Q: What is the target?

A: It is TusC, a sulfurtransferase complex subunit from Alteromonadaceae.

Q: Here is the target sequence: MATLLIRQTHSPYDSSDASEGLDFALGATNFGHNVIVLFSGRGVLQLLNNQAPPAGTKNHAKRLNLLPLYDIEKCYVCSRSLTDFFPAALSDPTLLMNVVKPIETKEIASLLSQVDHVVTF

And here is the starting design, a 94-residue minibinder: GPVKLKFNLGGNPEAARLFLPILQEAYREIMADAARDGRYRRIYDDALRESGRSEGEYLRILASDPASLSDRELTELHNFLAAAYDRIQRLKAQ

Predicted starting complex, target first:
């Protein structure tokens, strides 16, 4: 059993990176490994509640609700990245999906030191 | 059921290096279970038949250098083993 941290650093729908990172995180749970997801940088924009996806694409925000269903309970969002890229969520918490917990920079550093592998998307 | 993947190794080449050891360990666990109980062996055989590749092809992929694997090889191996693993774990929980 290994502990994997999946960093989500891209906005939704601009490229396949966000969808690929979600698929990787979900798939890694298939074999009993621990998965942690961290949204940072522009990746925090994936967490906008009630997104309207482009026509013909999957609803990425709706798919993020799969994380707790696959026992990925440690889902974090970088607080500094919220300030920098999604400040509206600080004023109106209902804009942020509730599957994540805010985490500070020093806590992120501690987390990175504890996991076996980090994969960034 | 288990999550199916579609790997994109051109976009994230580290995925094969990270995931192949996970798949190798899963294969060893499945084969150990199949050796102990014919019900697990049947689950494995059914998953293999459904996957569309031969066992020999999967054994070659499992033995490969991760750098040599294609997206399709890693994807199909993962999805086959995930299906077998999940069904065995569900039976164990009964």
């Amino acid at each position: 059993m290994a502990t994997l941290l999946i960093r989500q650093t891209h906005s939704p729908y601009d490229s396949s990176d966000a969808s690929e990172g979600l698929d990787f995180a979900l798939g890694a749970t298939n074999f009993g490994h621990n998965v942690i997801v961290l949204f940072s940088g522009r990746g925090v924009l994936q967490l906008l509640n009630n997104q309207a996806p482009p026509a013909g694409t999957k609803n990425h925000a709706k798919r993020l609700n799969l994380l707790p269903l696959y026992d990925i309970e440690k889902c974090y969002v970088c607080s500094r990245s919220l300030t920098d890229f999604f400040p509206a969520a600080l004023s109106d918490p209902t804009l942020l999906m509730n599957v994540v917990k805010p985490i500070e920079t020093k806590e992120i550093a501690s987390l990175l030191s504890q996991v076996d592998h980090v994969v960034t998307f | 059921g288990p999550v199916k993947l579609k790997f994109n190794l051109g976009g994230n080449p580290e995925a094969a290096r990270l995931f192949l050891p996970i798949l190798q360990e899963a294969y060893r666990e499945i084969m150990a279970d199949a050796a102990r109980d014919g019900r697990y062996r049947r689950i494995y055989d059914d998953a293999l038949r459904e996957s569309g590749r031969s066992e020999g092809e999967y054994l070659r992929i499992l033995a490969s250098d991760p750098a040599s694997l294609s997206d399709r090889e890693l994807t199909e191996l993962h999805n086959f083993l995930a299906a077998a693993y999940d069904r065995i774990q569900r039976l164990k929980a009964q």

Where do they meet?

A: The site includes a helical stretch of the target, running from acidic E20 and D23 past F24 to N30 and F31, and a strand bearing H117, V119 and F121. The binder covers it with its N-terminal loop and helices 1 and 4. All structures and effects on binding here are computed, so they are presumably sensible estimates, but none is a measurement.

Q: Call the best design so far the parent. In the first trial, how should L18D, I22S and E25D rank against it?

A: Far below it, by prediction. In helix 1, the binder's L18 rests on target F24, H117 and V119, and its I22 on target F31 and H33, while its E25 only grazes the surface. The variant cannot be placed reliably, plausibly because small polar groups cover this largely hydrophobic patch poorly.

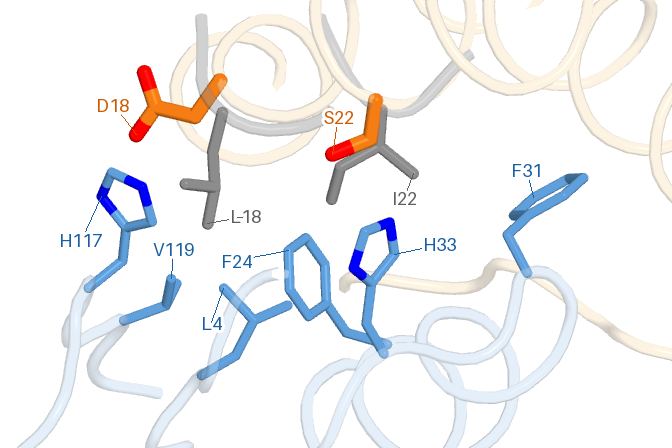
L18D and I22S are laid onto the parent's pose, with old side chains gray, new ones orange, and target residues including F24, F31 and V119 blue. Here and below, any dashes link polar atoms that lie close in one sampled model; a bond that most other predictions lack is treated as absent in the text.

Q: Does L18V alone give better affinity than the parent has?

A: Yes, predicted affinity is better, and this becomes the parent. Valine meets the same target F24, H117 and V119 as leucine. The shorter hydrophobic side chain may fit more comfortably, though the contacts do not explain the gain.

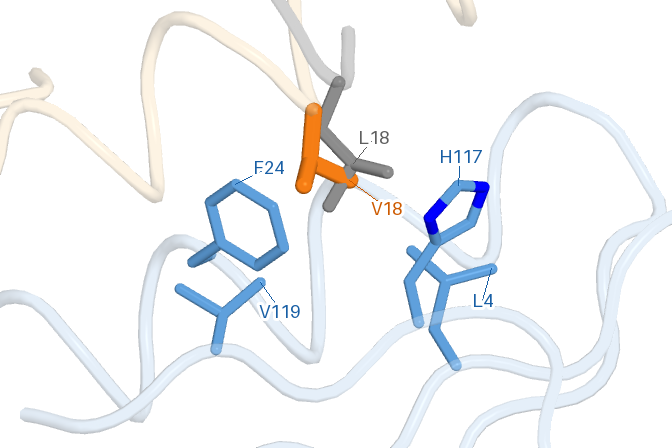
L18V is shown with target L4, F24, H117 and V119.

Q: How do L5M, N8R and F19K affect the thermodynamic favourability of binding?

A: It is predicted to rise, and all three are carried forward. In the binder's loop, M5 stays against target D23 but leaves G27, and R8 replaces a hydrogen bond to target E20 with a salt bridge. In helix 1, K19 still lies against target F24, and binder E14 gains a hydrogen bond to the backbone of target T120. Charge pairing may help, but no edit is isolated.

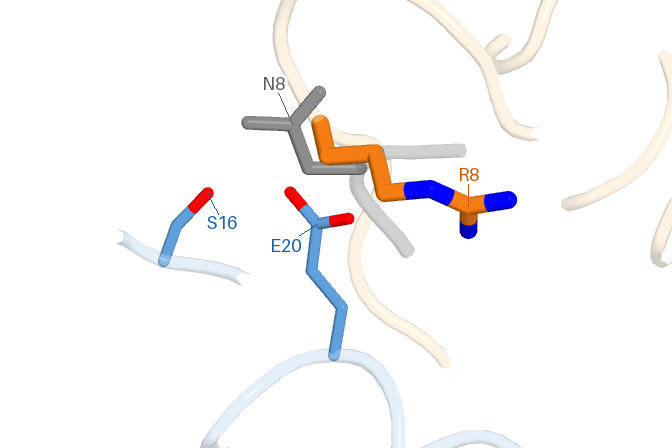
N8R is shown with target S16 and E20.

Q: Would one anticipate weaker binding with V18S and I22W?

A: Yes, far weaker binding is predicted. The binder's V18 and I22 together cover target L4, F24, F31, H33, H117 and V119, and the variant has no dependable placement. Serine probably gives up hydrophobic contact, while tryptophan may be too bulky.

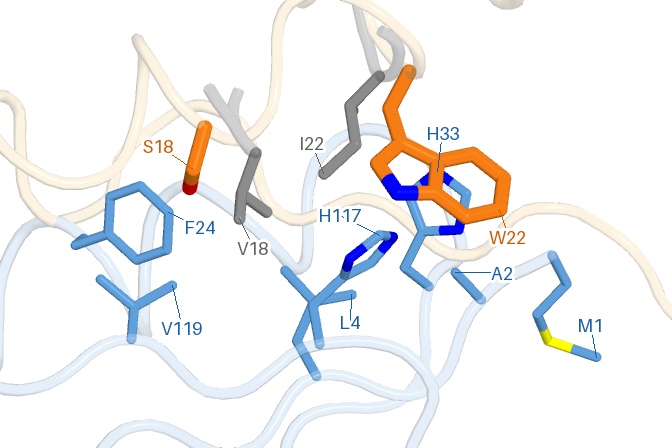
V18S and I22W are laid onto the parent's pose near target L4, F24, H33 and V119.

Q: Where should the variant with P2R and K6Y rank?

A: Below the parent in predicted binding. Binder R2, like the proline, only brushes target N30, now Y70 too. Binder K6 sits near the like-charged target K58, whereas Y6 skims target D23. The loop seems to shift: its M5 and F7 gain contacts, but its V3 loses target L26, G27 and a backbone hydrogen bond to N30.

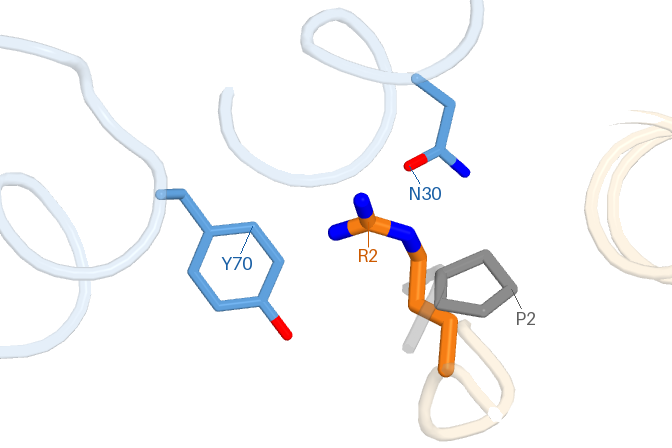
P2R is shown with target N30 and Y70.

Q: Do V3H, Y40F and A67S improve affinity?

A: No, computed affinity is far poorer, with no trustworthy pose. Binder V3 nestles against target L26, G27 and Y70, where a larger, more polar histidine may fit badly. Binder Y40 and A67 make no lasting target contact, but editing them could affect the fold.

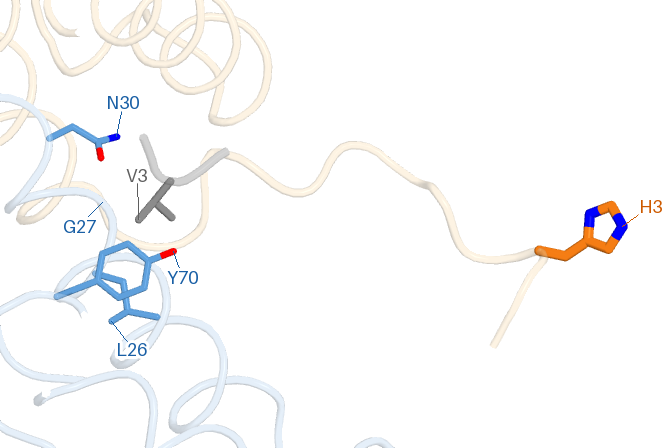
V3H is laid onto the parent's pose beside target L26, G27, N30 and Y70.

Q: What does K6Y alone do to the favourability of binding?

A: It goes down in the prediction. Removing the binder's positive charge near target K58 might look helpful, but tyrosine hardly reaches target D23. Meanwhile binder R8 loses its salt bridge to target E20, and binder V3 leaves target G27, suggesting a disturbed loop.

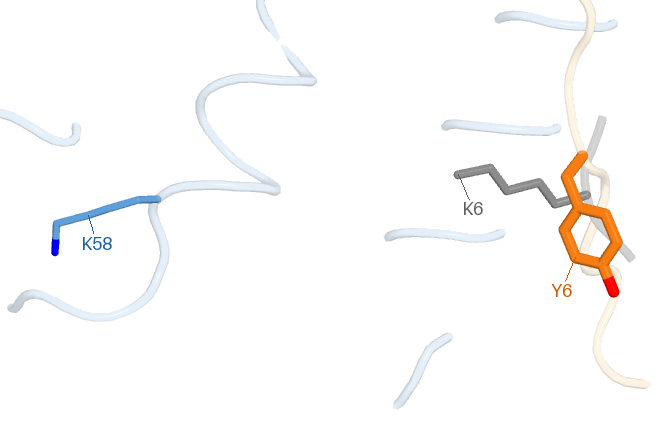
K6Y is shown with target K58.

Q: Would one expect G11H with P21L to bind less well than the parent?

A: No, far better binding is expected, and this becomes the parent. Neither original residue holds onto the target. Now binder H11 hydrogen-bonds to target D17 and E20, while L21 in helix 1 lightly touches target H117. Binder F7 settles onto target D23 and F24, although binder V3 loses its hold on target L26, G27 and N30. A hydrogen-bond donor facing two carboxylates is an attractive explanation, but the edits are not tested apart.

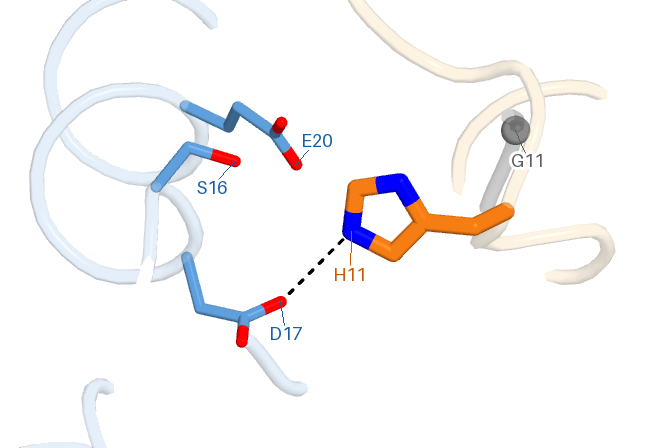
G11H is shown with target S16, D17 and E20.

Q: How should K6T with E29P rank against this parent?

A: About level, by prediction, so the parent stays. Binder T6 grazes target D23 just as lysine does, and P29 in helix 1 gives up only a faint touch on target M1. Both positions seem peripheral.

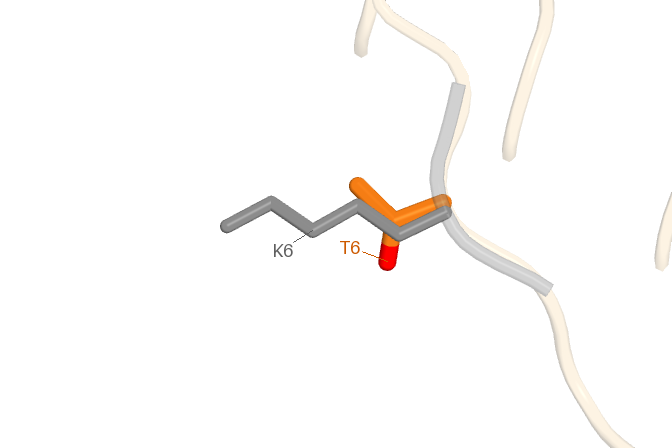
K6T is shown with no target residue near enough to draw.

Q: Does E14I give better affinity?

A: No, predicted affinity is far poorer. Binder E14, in helix 1, lies against target V119 and hydrogen-bonds to the T120 backbone. Isoleucine loses both and merely skims target V118. This part of the strand apparently needs a polar partner, which a hydrocarbon side chain cannot supply.

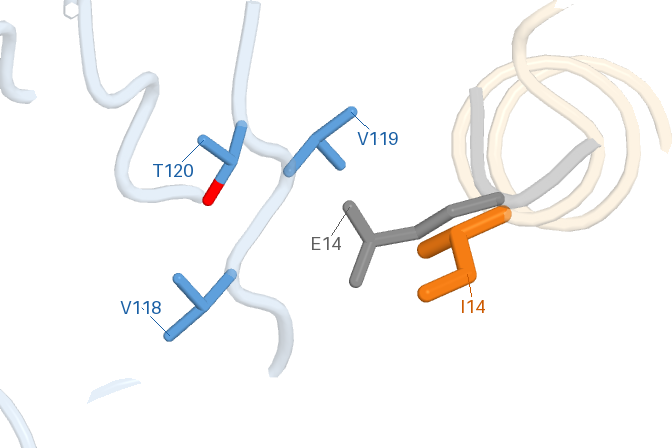
E14I is shown with target V118, V119 and T120.

Q: How does the favourability of binding respond to I22R, L23R and Y85H?

A: It is predicted to fall steeply, and no reliable pose emerges. The binder's I22 and L23 in helix 1 and Y85 in helix 4 all press on target F31, with the tyrosine also hydrogen-bonding to its backbone. Burying charges around that ring would probably be costly.

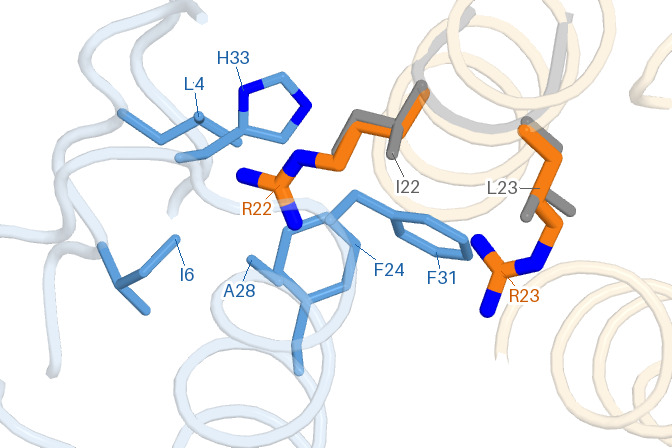
I22R and L23R are laid onto the parent's pose near target L4, F24, F31 and H33.

Q: Would one anticipate weaker binding from I22M and L81I?

A: Yes, weaker binding is predicted. Binder M22 keeps target L4 and H33 but loses F31, which binder I81 in helix 4 still touches. Branched isoleucine may fill position 22 better than flexible methionine, though either edit could contribute.

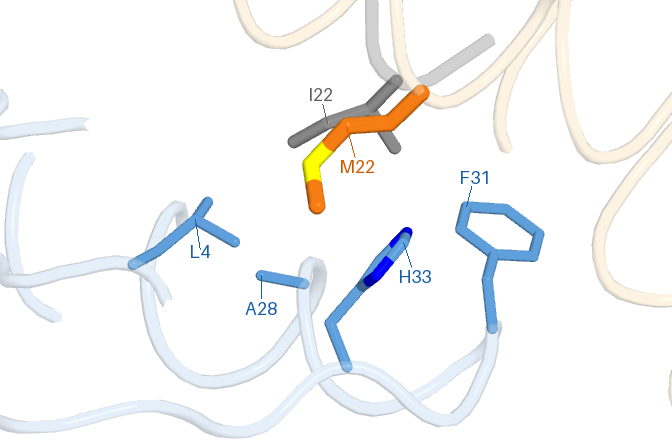
I22M is shown with target L4, A28, F31 and H33.

Q: Where should L9W rank?

A: Below the parent, as modelled. Both side chains reach target F24 from the binder's loop. With tryptophan, binder V3 regains its earlier contacts, but binder M5 and F7 leave target G27, and binder H78 no longer nestles against target N30. The extra bulk may displace the loop.

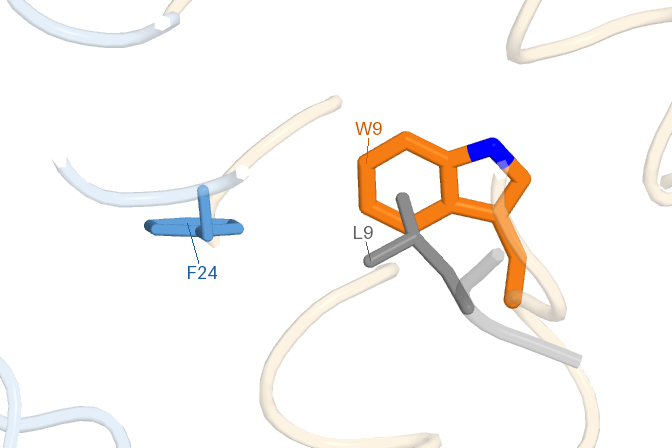
L9W is shown with target F24.

Q: Do H11K and H78V give better affinity?

A: No, computed affinity is far poorer, and the variant's placement is uncertain. In the parent, H11 hydrogen-bonds to target D17 and E20, while H78 in helix 4 sits against target G27, N30 and F31 and hydrogen-bonds to N30. Valine's side chain cannot make that bond, and lysine may lack histidine's geometry despite its suitable charge.

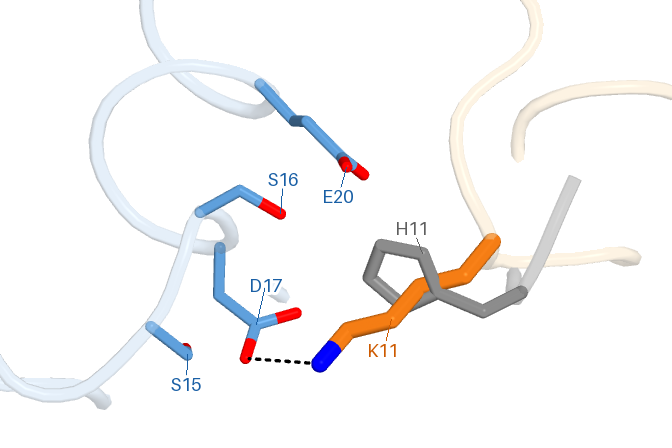
H11K is shown with target S15, S16, D17 and E20.

Q: How do K19L and G56E affect the favourability of binding?

A: It is predicted to drop. Binder L19 touches target F24 as lysine does, and position 56 in helix 3 has no stable target contact either way. Binder F7 slips off target D23 and G27 while binder V3 gains contacts, but the edited positions offer no clear cause.

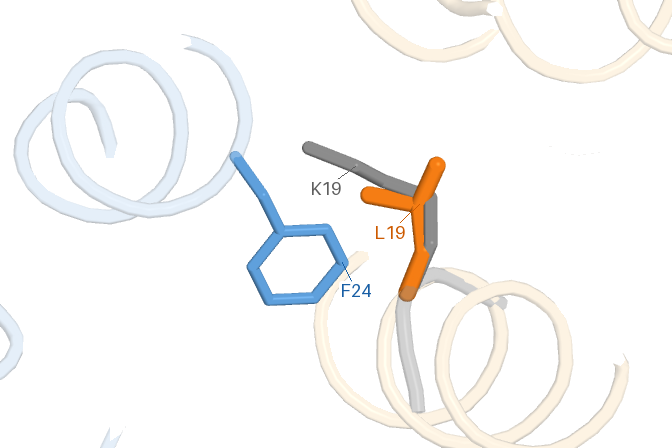
K19L is shown with target F24.

Q: Would one expect F7H with A82V to bind less well?

A: Yes, much weaker binding is expected. Binder F7 lies across target D23, F24 and G27, whereas H7 keeps no consistent contact. Binder V82 retains alanine's contacts with target N30 and F31. Losing the phenyl ring seems the likelier cause, though valine could crowd helix 4.

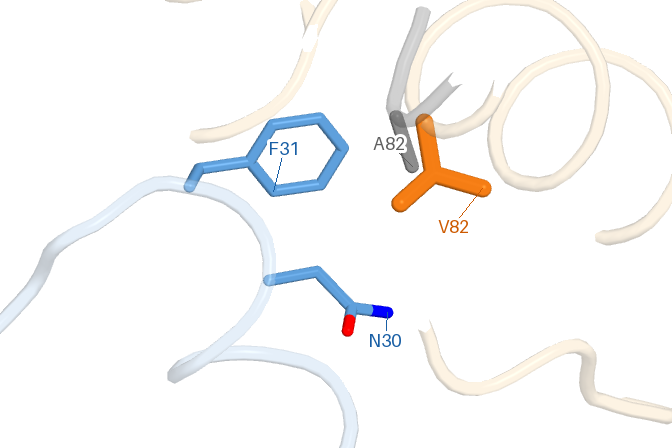
A82V is shown with target N30 and F31.

Q: How should the trial of F7Y, N12R and I22V rank?

A: Far below the parent in predicted binding. Binder Y7 keeps only target D23, and binder V22 loses target L4. In the loop, R12 trades asparagine's hydrogen bond to the target T120 backbone for salt bridges with D17 and E20, while binder H11 loses its bonds to those same acids. New salt bridges may thus compete with existing interactions.

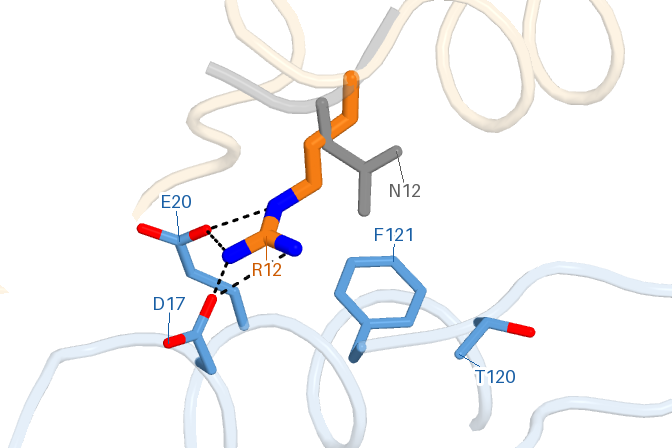
N12R is shown with target D17, E20, T120 and F121.

Q: Do K6G, H11G and A32E improve affinity?

A: No, predicted affinity is poorer. Binder G11 forfeits the hydrogen bonds to target D17 and E20, binder G6 loses a light touch on target D23, and binder position 32 stays out of the interface. The missing bonds and a floppier loop could both matter.

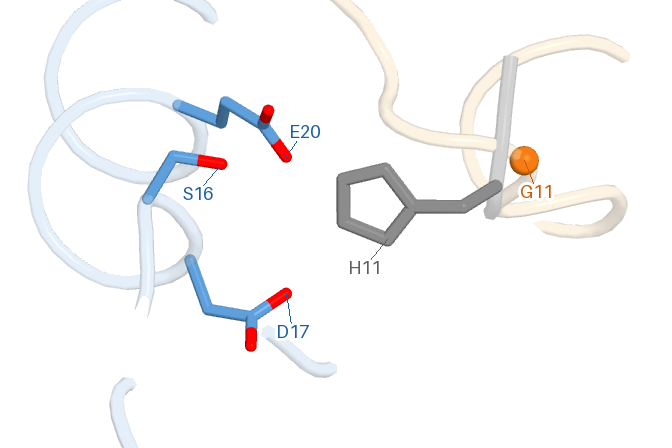
H11G is shown with target S16, D17 and E20.

Q: Which design is best overall?

A: The one carrying L5M, N8R, G11H, L18V, F19K and P21L. It is predicted to bind far better than the start, with a confidently modelled interface.

Its sequence is: GPVKMKFRLGHNPEAARVKLLILQEAYREIMADAARDGRYRRIYDDALRESGRSEGEYLRILASDPASLSDRELTELHNFLAAAYDRIQRLKAQ

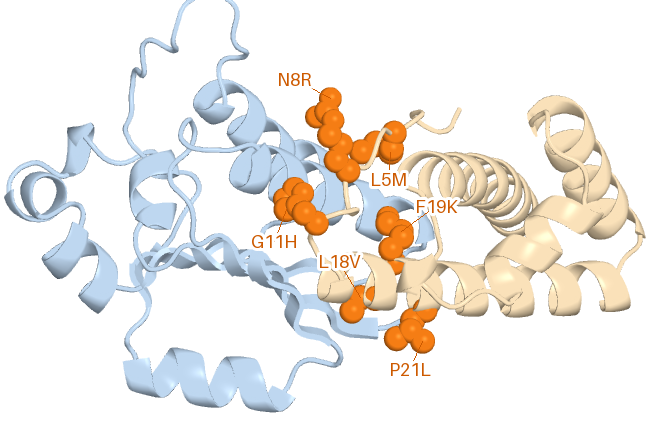
The whole complex is shown with the target pale blue, the binder pale orange, and side chains that differ from the start as orange spheres.

Q: What does this target want from a binder?

A: The predictions favor closely fitted hydrophobic cover for target F24 and F31. Binder F7, L9, A15, V18 and K19 surround the first, and binder I22, L23, A26, H78, L81, A82 and Y85 the second. Bigger is not necessarily better: in single edits, valine beats leucine at 18 and leucine beats tryptophan at 9.

Around that core they favor well-placed hydrogen bonds: binder H11 to target D17 and E20, binder N12 and E14 to the target T120 backbone, binder H78 to target N30, and binder Y85 to the target F31 backbone. Of these binder residues, only E14 is tested alone.

They disfavor polar or charged replacements at binder positions 18, 22 and 23, and every variant replacing its F7 or I22 fares worse, although that evidence comes from combined edits. They also argue against tyrosine at binder position 6, and against giving up an established hydrogen bond for a greasier side chain or an extra charge.